Target, bacterial aspartate ammonia-lyase: MKNKVKLKNIEESQEKISTGLSGLAGEYFVAAELSRKGYMASIMLRNTKGIDILAANSTATATAAIQVKTNQGAQKSWILNKKCEDFVESNFFYVFVNLETDSKYPDFHIVPAEIVAKFIREDYQGWLDTPGKKGQKRNDTTMRKFHDRDNLYLGRWDLLLLDQNPI

Starting minibinder: GPEESVEPVESVYNEVMVIMSLMPGAKADEAAADALEDVLREIPNIFTGSEIEILEQVIEALEAQGEGNEDLLAAAKILLRIKRREAQ

The predicted pose of the binder on its target:
């Protein structure tokens, strides 16, 4: 049971809890990482296709369209919509961000969109095919989940293929 | 706009887990996240409900499950109180 003082402190942390502000923070962190690596990075003012950041190498000969998903907990899991199964162009990527609540620098998981689409489809099918805790059949739903618990994509900025034109 | 970057279900998931991390003695780990996700996946029309509607259903489901999810239930109730205050 949380006492009255601890509840008050949690409620006073309302801005820290905000998913809108943490999402914005995640985008700024991603843009900063890309910039310090020598890439051009633009945060999109109006997101018409789920793209938060457009990144390019310095000569604009390679591009990556990035959707940023941010959480503030220690979990390596992010909620996605079923429509993310259709976010599959070859230059589309997710960057999944763990901000966490301590002073740790964020973790970034860089994942090609096609890999995310395949993962969430297979994860969902596995859930759908597994009866619930009371033996019930699952109903169709639009909720998907991505995770990278083995850190396969941790720090994999190389997957954006933004290295300067090798030719 | 709110529909561009964050769905209500994403806000509920993330903010319940943040509150868990702020609660002394609670563990905001992968097991807690999995338990919350399992509840959320059972909610009809999860991407068309408001945060308040989703939270009410999460609380109902956690109460129906009985013991084992006390910290998640507490975190969801705290968030619902916050969201109801914001809506006033």
């Amino acid at each position: 049971m949380k006492n009255k003082v601890k509840l008050k402190n949690i409620e006073e942390s309302q801005e820290k809890i905000s998913t809108g502000l943490s999402g914005l923070a995640g985008e700024y962190f991603v843009a900063a990482e890309l910039s310090r690596k020598g890439y051009m990075a633009s945060i999109m003012l109006r997101n018409t296709k789920g793209i938060d950041i457009l990144a390019a190498n310095s000569t604009a000969t390679a591009t990556a369209a990035i959707q940023v998903k941010t959480n503030q907990g220690a979990q390596k899991s992010w909620i996605l919509n079923k429509k993310c199964e259709d976010f599959v162009e070859s230059n589309f990527f997710y960057v999944f961000v763990n901000l966490e609540t301590d002073s740790k620098y964020p973790d970034f998981h860089i994942v090609p969109a096609e890999i995310v689409a395949k993962f969430i489809r297979e994860d969902y099918q596995g859930w759908l095919d597994t009866p619930g805790k009371k033996g019930q059949k699952r109903n169709d739903t639009t909720m998907r989940k991505f995770h990278d618990r083995d850190n396969l994509y941790l720090g994999r900025w190389d997957l954006l293929l933004l290295d300067q034109n090798p030719i | 706009g709110p529909e561009e970057s964050v769905e209500p279900v994403e806000s509920v998931y993330n903010e319940v887990m943040v509150i868990m991390s702020l609660m002394p003695g609670a563990k905001a780990d992968e097991a807690a996240a999995d338990a919350l996700e399992d509840v959320l996946r059972e909610i009809p029309n999860i991407f068309t409900g408001s945060e308040i509607e989703i939270l009410e259903q999460v609380i109902e489901a956690l109460e129906a499950q009985g013991e084992g999810n006390e910290d998640l239930l507490a975190a969801a109730k705290i968030l619902l109180r916050i969201k109801r205050r914001e809506a006033q």

All structures and binding changes here are computational predictions, not measurements.

## Variant 1

What is the predicted effect on binding of the binder changes Arg85→Asn and Glu86→His?

None. Asn85 gives up a salt bridge to target Glu11, while His86 preserves the hydrogen bond and packing with target Gln14. The bridge seems dispensable here, perhaps because binder Arg81 pairs with the same glutamate. The starting design remains the incumbent.

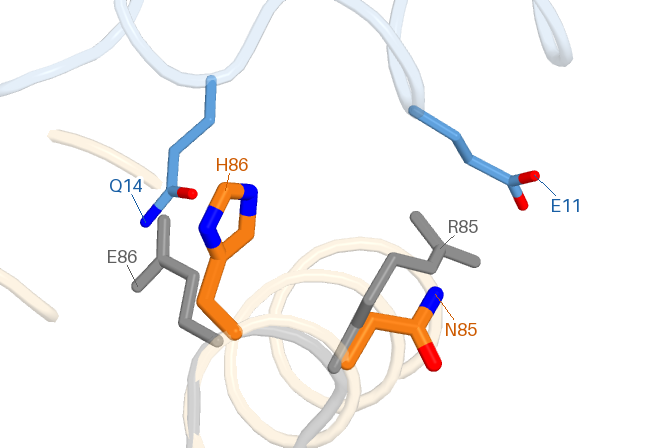
Arg85→Asn and Glu86→His beside target Glu11 and Gln14, with old side chains gray, new ones orange and target residues blue. Only one of the repeated predictions is pictured each time, with dashes for its possible hydrogen bonds; the description keeps to bonds found in a majority of the models.

## Variant 2

Do Val6→Arg and Asp34→Tyr weaken or strengthen the modelled grip?

They weaken it. Arg6 hydrogen-bonds to target Thr19, where valine packed. Tyr34 reaches target Trp127 but forfeits salt bridges to target Lys145 and Arg149, a positive patch that probably prefers an acidic partner.

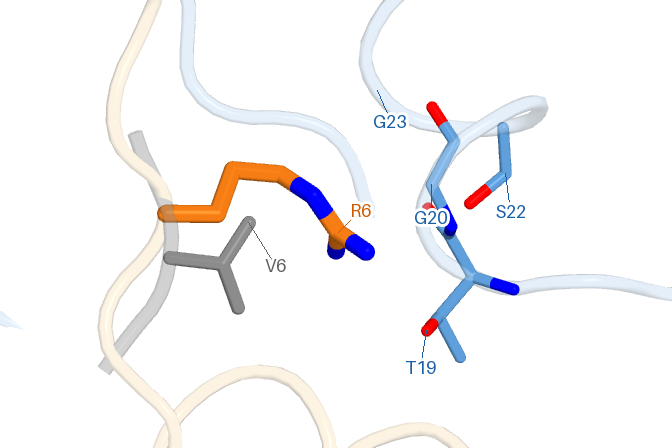
Val6→Arg near target Thr19 and Gly20.

## Variant 3

True or false: with Glu42→Trp and Ile78→Tyr, predicted binding is looser than the incumbent's?

True, far looser. Trp42 lies along target residues 136–138 but cannot form glutamate's salt bridge to Arg138. Tyr78 leaves target Leu7 and Ile10, and other contacts with that helix disappear, suggesting the ring fits poorly.

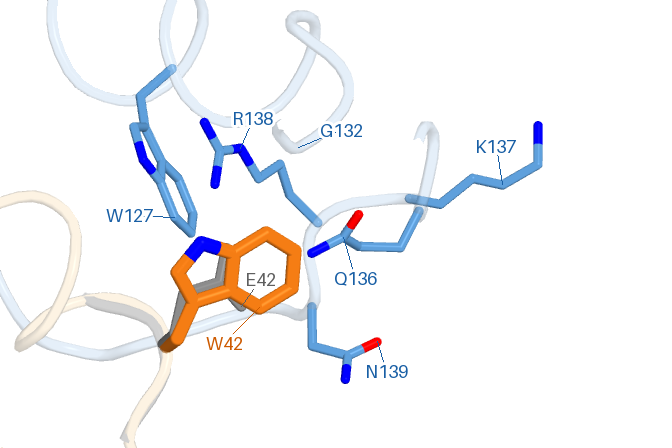
Glu42→Trp near target Trp127, Gln136, Lys137 and Arg138.

## Variant 4

Are Glu42→Val and Ile46→Glu expected to make a better binder?

No, it is about the same. These positions let go of target Trp127, Arg138 and Met143. The binder shifts, however, and new contacts may compensate, including a salt bridge from its Glu7 to target Lys83.

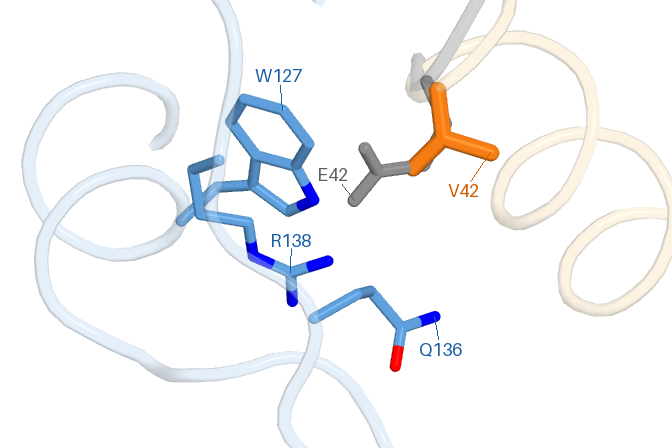
Glu42→Val beside target Trp127 and Arg138.

## Variant 5

What word describes the computed binding consequence of Glu30→Ser and Asp38→Tyr?

Decline. Glu30 paired with target Arg149, and Asp38 engaged target Trp127 and Arg138. Neither neutral replacement finds a lasting partner. Removing two acids that face arginines plausibly explains the cost.

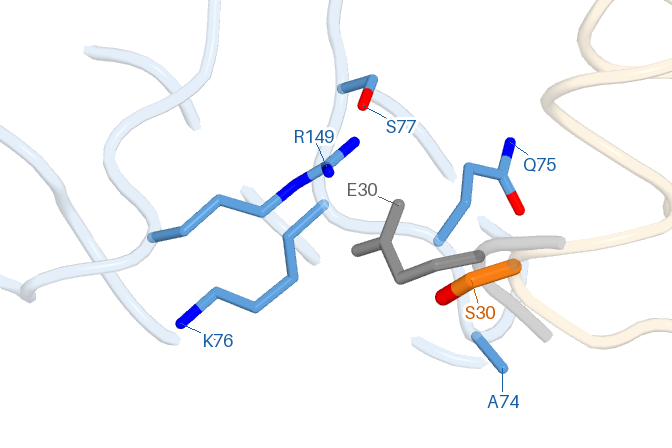
Glu30→Ser near target Lys76, Ser77 and Arg149.

## Variant 6

Would Leu22→Met and Ile78→Met loosen or tighten the predicted hold?

Neither, it is essentially unchanged. Met22 retains target Ile10 and adds Ile17, while Met78 still rests against target Leu7 and Ile10. Flexible, nonpolar methionine apparently serves this greasy surface equally well.

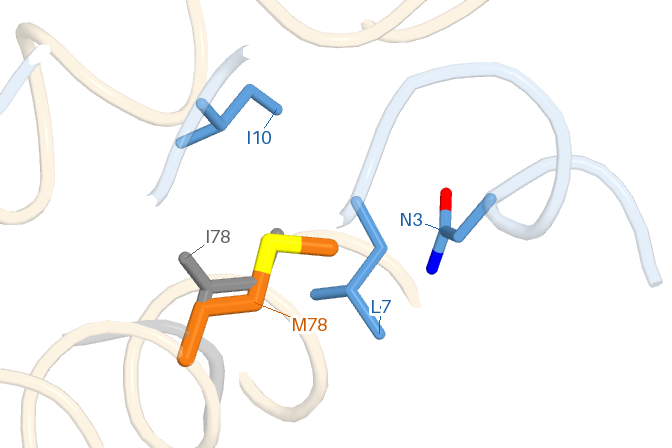
Ile78→Met beside target Leu7 and Ile10.

## Variant 7

True or false: Tyr13→Asp with Ile46→Val lowers the computed affinity?

True, greatly. Tyr13 covered target Gln75 and Ile79, and Ile46 touched target Met143. The variant cannot be placed reliably, so its contacts are unknown. Swapping a broad ring for a small charge seems the harsher change, but neither is tested alone.

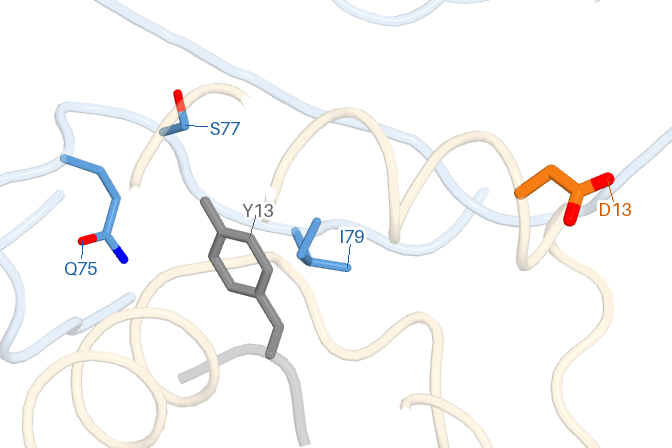
Tyr13→Asp, with the variant laid onto the earlier pose, near target Gln75, Ser77 and Ile79.

## Variant 8

Do Leu22→Lys and Ala33→Val improve predicted binding?

Yes, they do. Lysine's long hydrocarbon stem can preserve the packing against target Ile10 while its amine adds a hydrogen bond to target Ser13. Val33 meets target Gln75 as alanine did, perhaps filling the space better. Either could be responsible, and both enter the new incumbent.

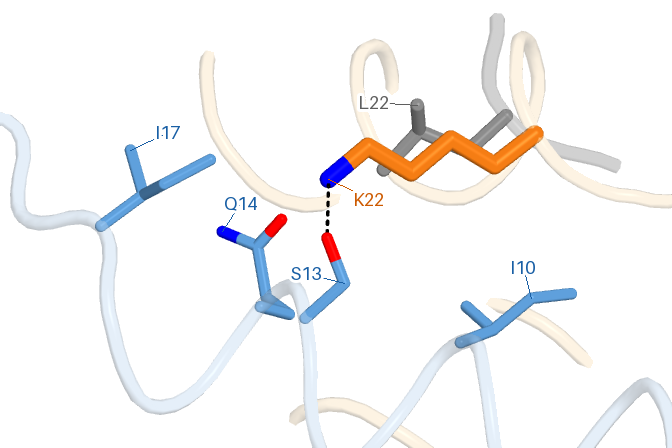
Leu22→Lys beside target Ile10 and Ser13.

## Variant 9

What follows for modelled binding from Pro24→Met and Phe47→His?

Decline. Met24 loses proline's contact with target Lys6. Phe47 nestled among target Leu80, Asn81, Thr142 and Met143, whereas the more polar histidine keeps only Thr142. Its new hydrogen bond there probably cannot repay the lost packing.

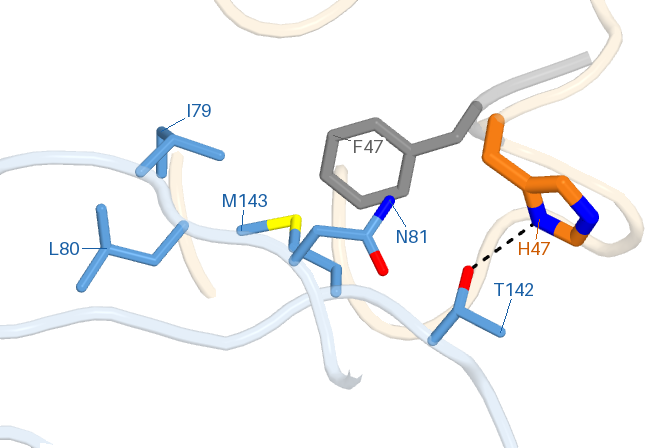
Phe47→His near target Leu80, Asn81, Thr142 and Met143.

## Variant 10

Is the expected grip weaker or stronger with Pro24→Asp and Asp34→Glu?

Neither, it is much the same. Asp24 adds a salt bridge to target Lys6, and position 34 only grazes target Arg149 before and after. Exposed charge pairs often contribute little because water competes for them, which may apply here.

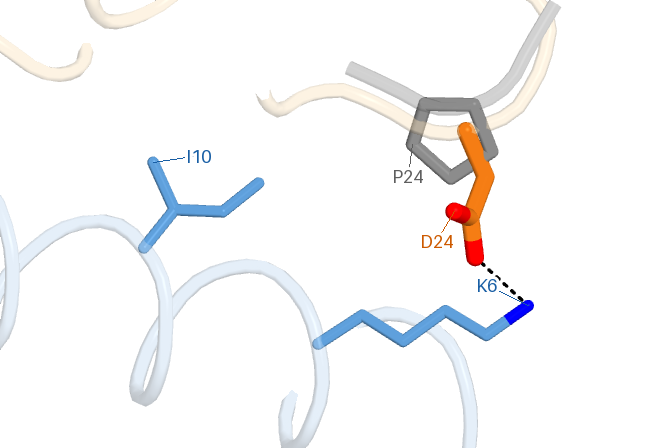
Pro24→Asp beside target Lys6 and Ile10.

## Variant 11

True or false: Glu30→Asp with Glu37→Met is predicted to bind less tightly than the incumbent?

False; the prediction is tighter binding. Glu30 has no stable partner in the incumbent, but Asp30 pairs with target Arg149. Met37 trades a salt bridge to target Lys145 for packing across Ser77, Ile79, Met143 and Lys145, while binder Asp34 takes over that bridge. This partly nonpolar patch plausibly suits methionine, though the two changes share the credit. Both are carried forward.

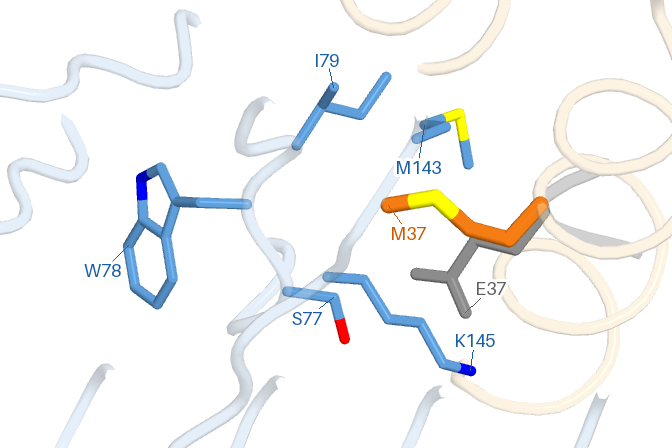
Glu37→Met among target Ser77, Ile79, Met143 and Lys145.

## Variant 12

Do Glu4→Thr and Val9→Phe yield a better binder in the model?

No, a far worse one. Thr4 merely brushes target Asn47, where glutamate packed. Phe9 keeps valine's contact with target Ile79, but binder Glu10, Tyr13 and Asn14 each lose a contact, suggesting that the ring displaces its own helix.

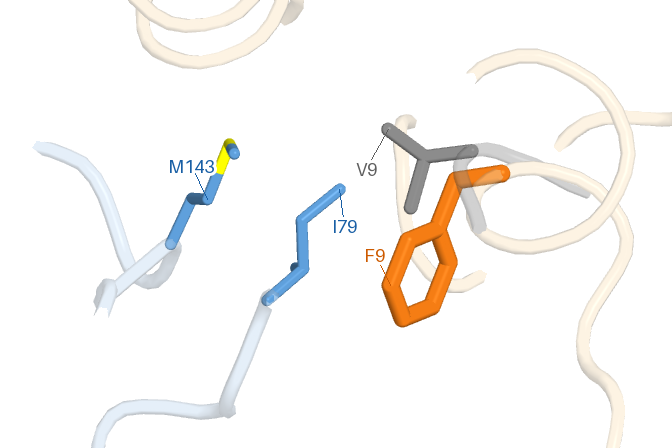
Val9→Phe beside target Ile79 and Met143.

## Variant 13

Briefly, what is the predicted binding consequence of Val18→Ser and Arg85→Tyr?

Steep decline. Ser18 exchanges packing against target Gln72 for a hydrogen bond, Tyr85 abandons salt bridges to target Glu11 and Glu15, and the binder moves. Since variant 1 tolerates losing Arg85, tyrosine's bulk or the missing valine may matter more than charge, although the incumbent has since changed.

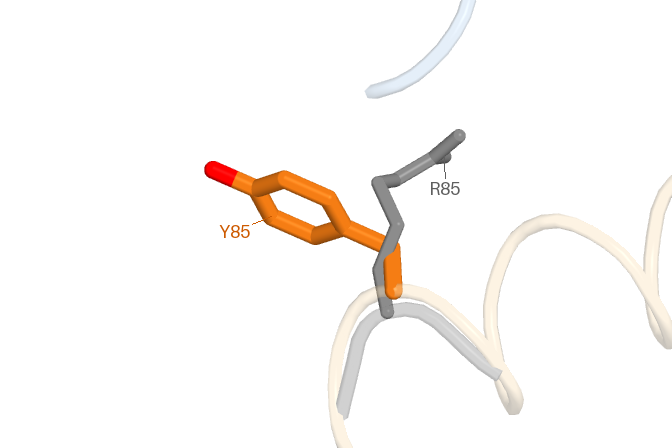
Arg85→Tyr, with the old binder laid onto the new pose and no target residue close enough to draw.

## Variant 14

Do Val9→Ile and Arg81→Trp strengthen or weaken the computed hold?

They weaken it. Ile9 keeps target Ile79 and also reaches Met143, but Trp81 loses the salt bridge to target Glu11 and finds no substitute. Either the lost charge or crowding at position 9 could outweigh the added packing.

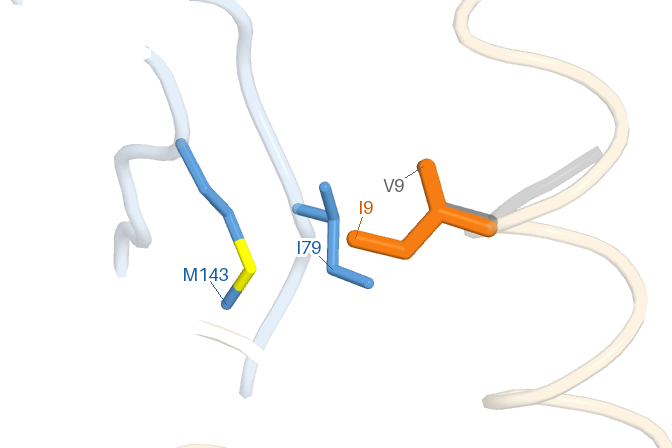
Val9→Ile near target Ile79 and Met143.

## Variant 15

True or false: Tyr13→His and Glu15→Gln reduce the expected affinity?

True, sharply. Tyr13 spanned target Gln75, Ser77 and Ile79 and hydrogen-bonded to the Ser77 backbone; the smaller histidine retains only Ile79. Position 15 switches its hydrogen bond from target Thr19 to Gln14. Together with variant 7, this suggests that tyrosine's reach matters.

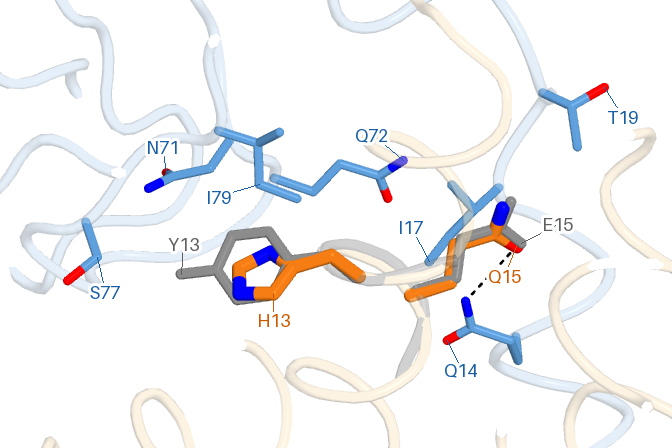
Tyr13→His and Glu15→Gln near target Gln14, Thr19, Ser77 and Ile79.

## Variant 16

Are Val9→Trp and Asp30→Trp predicted to improve the binder?

No, they make it far worse. Trp9 adds target Met143 to its Ile79 contact, but neighbouring Glu10 loses its salt bridge to target Lys69. Trp30 still touches target Arg149 without pairing with its charge. Extra bulk seems a poor exchange for these bridges.

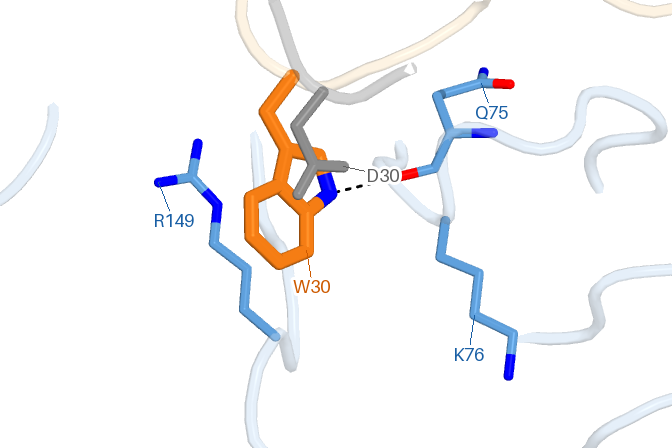
Asp30→Trp beside target Gln75, Lys76 and Arg149.

## Variant 17

How would you sum up modelled binding after Asp34→Ala and Arg41→Val?

A large decline. Ala34 cannot bridge to target Lys145 and Arg149. Val41 still touches target Trp127 and Met143 but loses Asp123, Tyr124, Thr141 and Lys145. Short, neutral side chains apparently lack the reach and charge this region needs.

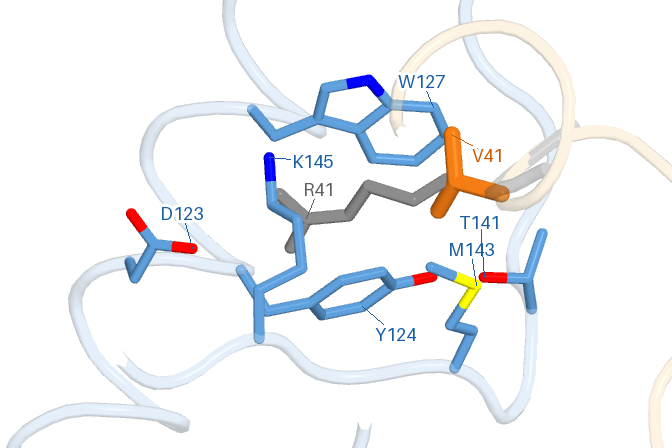
Arg41→Val near target Asp123, Tyr124, Trp127 and Met143.

## Variant 18

Would Gly1→Lys and Val9→Trp weaken or strengthen the predicted grip?

Weaken it. Lys1 replaces a backbone hydrogen bond to target Asp52 with salt bridges to Glu27 and Asp52. Trp9 keeps target Ile79 and adds Thr142 and Met143. Yet the binder shifts, and its Glu10 parts from target Lys69 and Ile79. With so much gained, contacts alone do not explain the result.

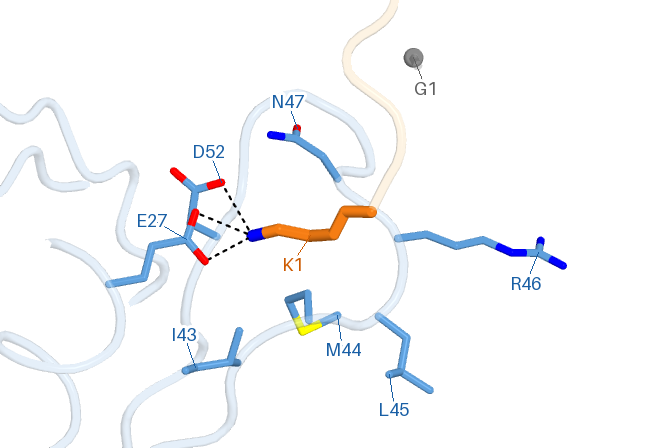
Gly1→Lys, with the old binder laid onto the new pose, near target Glu27, Met44, Asn47 and Asp52.

## What the target favors

The best design overall is variant 11, which carries Leu22→Lys, Glu30→Asp, Ala33→Val and Glu37→Met and is predicted to bind far better than the start.

Final sequence: GPEESVEPVESVYNEVMVIMSKMPGAKADDAAVDALMDVLREIPNIFTGSEIEILEQVIEALEAQGEGNEDLLAAAKILLRIKRREAQ

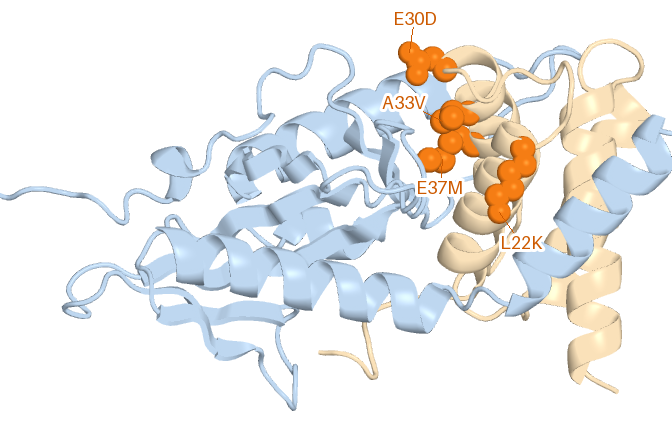
The final complex, with the target pale blue, the binder pale orange and side chains that differ from the start as orange spheres.

Because changes come in pairs, preferences at single positions are inferences. On the binder's first helix, the predictions favor a compact Val9 and a long aromatic Tyr13 against target Ile79, an acidic Glu10 facing target Lys69, and a nonpolar Val18. Position 22 suits a side chain that both packs and hydrogen-bonds, as lysine does.

On the second helix, they favor acids at 30, 34 and 38, facing target Arg149, Lys145 and Arg138. Flexible Met37, long, positive Arg41 and the following loop's aromatic Phe47 gather around target Met143. On the last helix, isoleucine or methionine suits position 78, and Arg81 supplies a partner for target Glu11.

The predictions argue against enlarging position 9, shrinking Tyr13 or Arg41, making position 47 more polar, or putting aromatic rings in place of Ile78 or salt-bridging residues. A new contact is worth judging by what its neighbours must give up.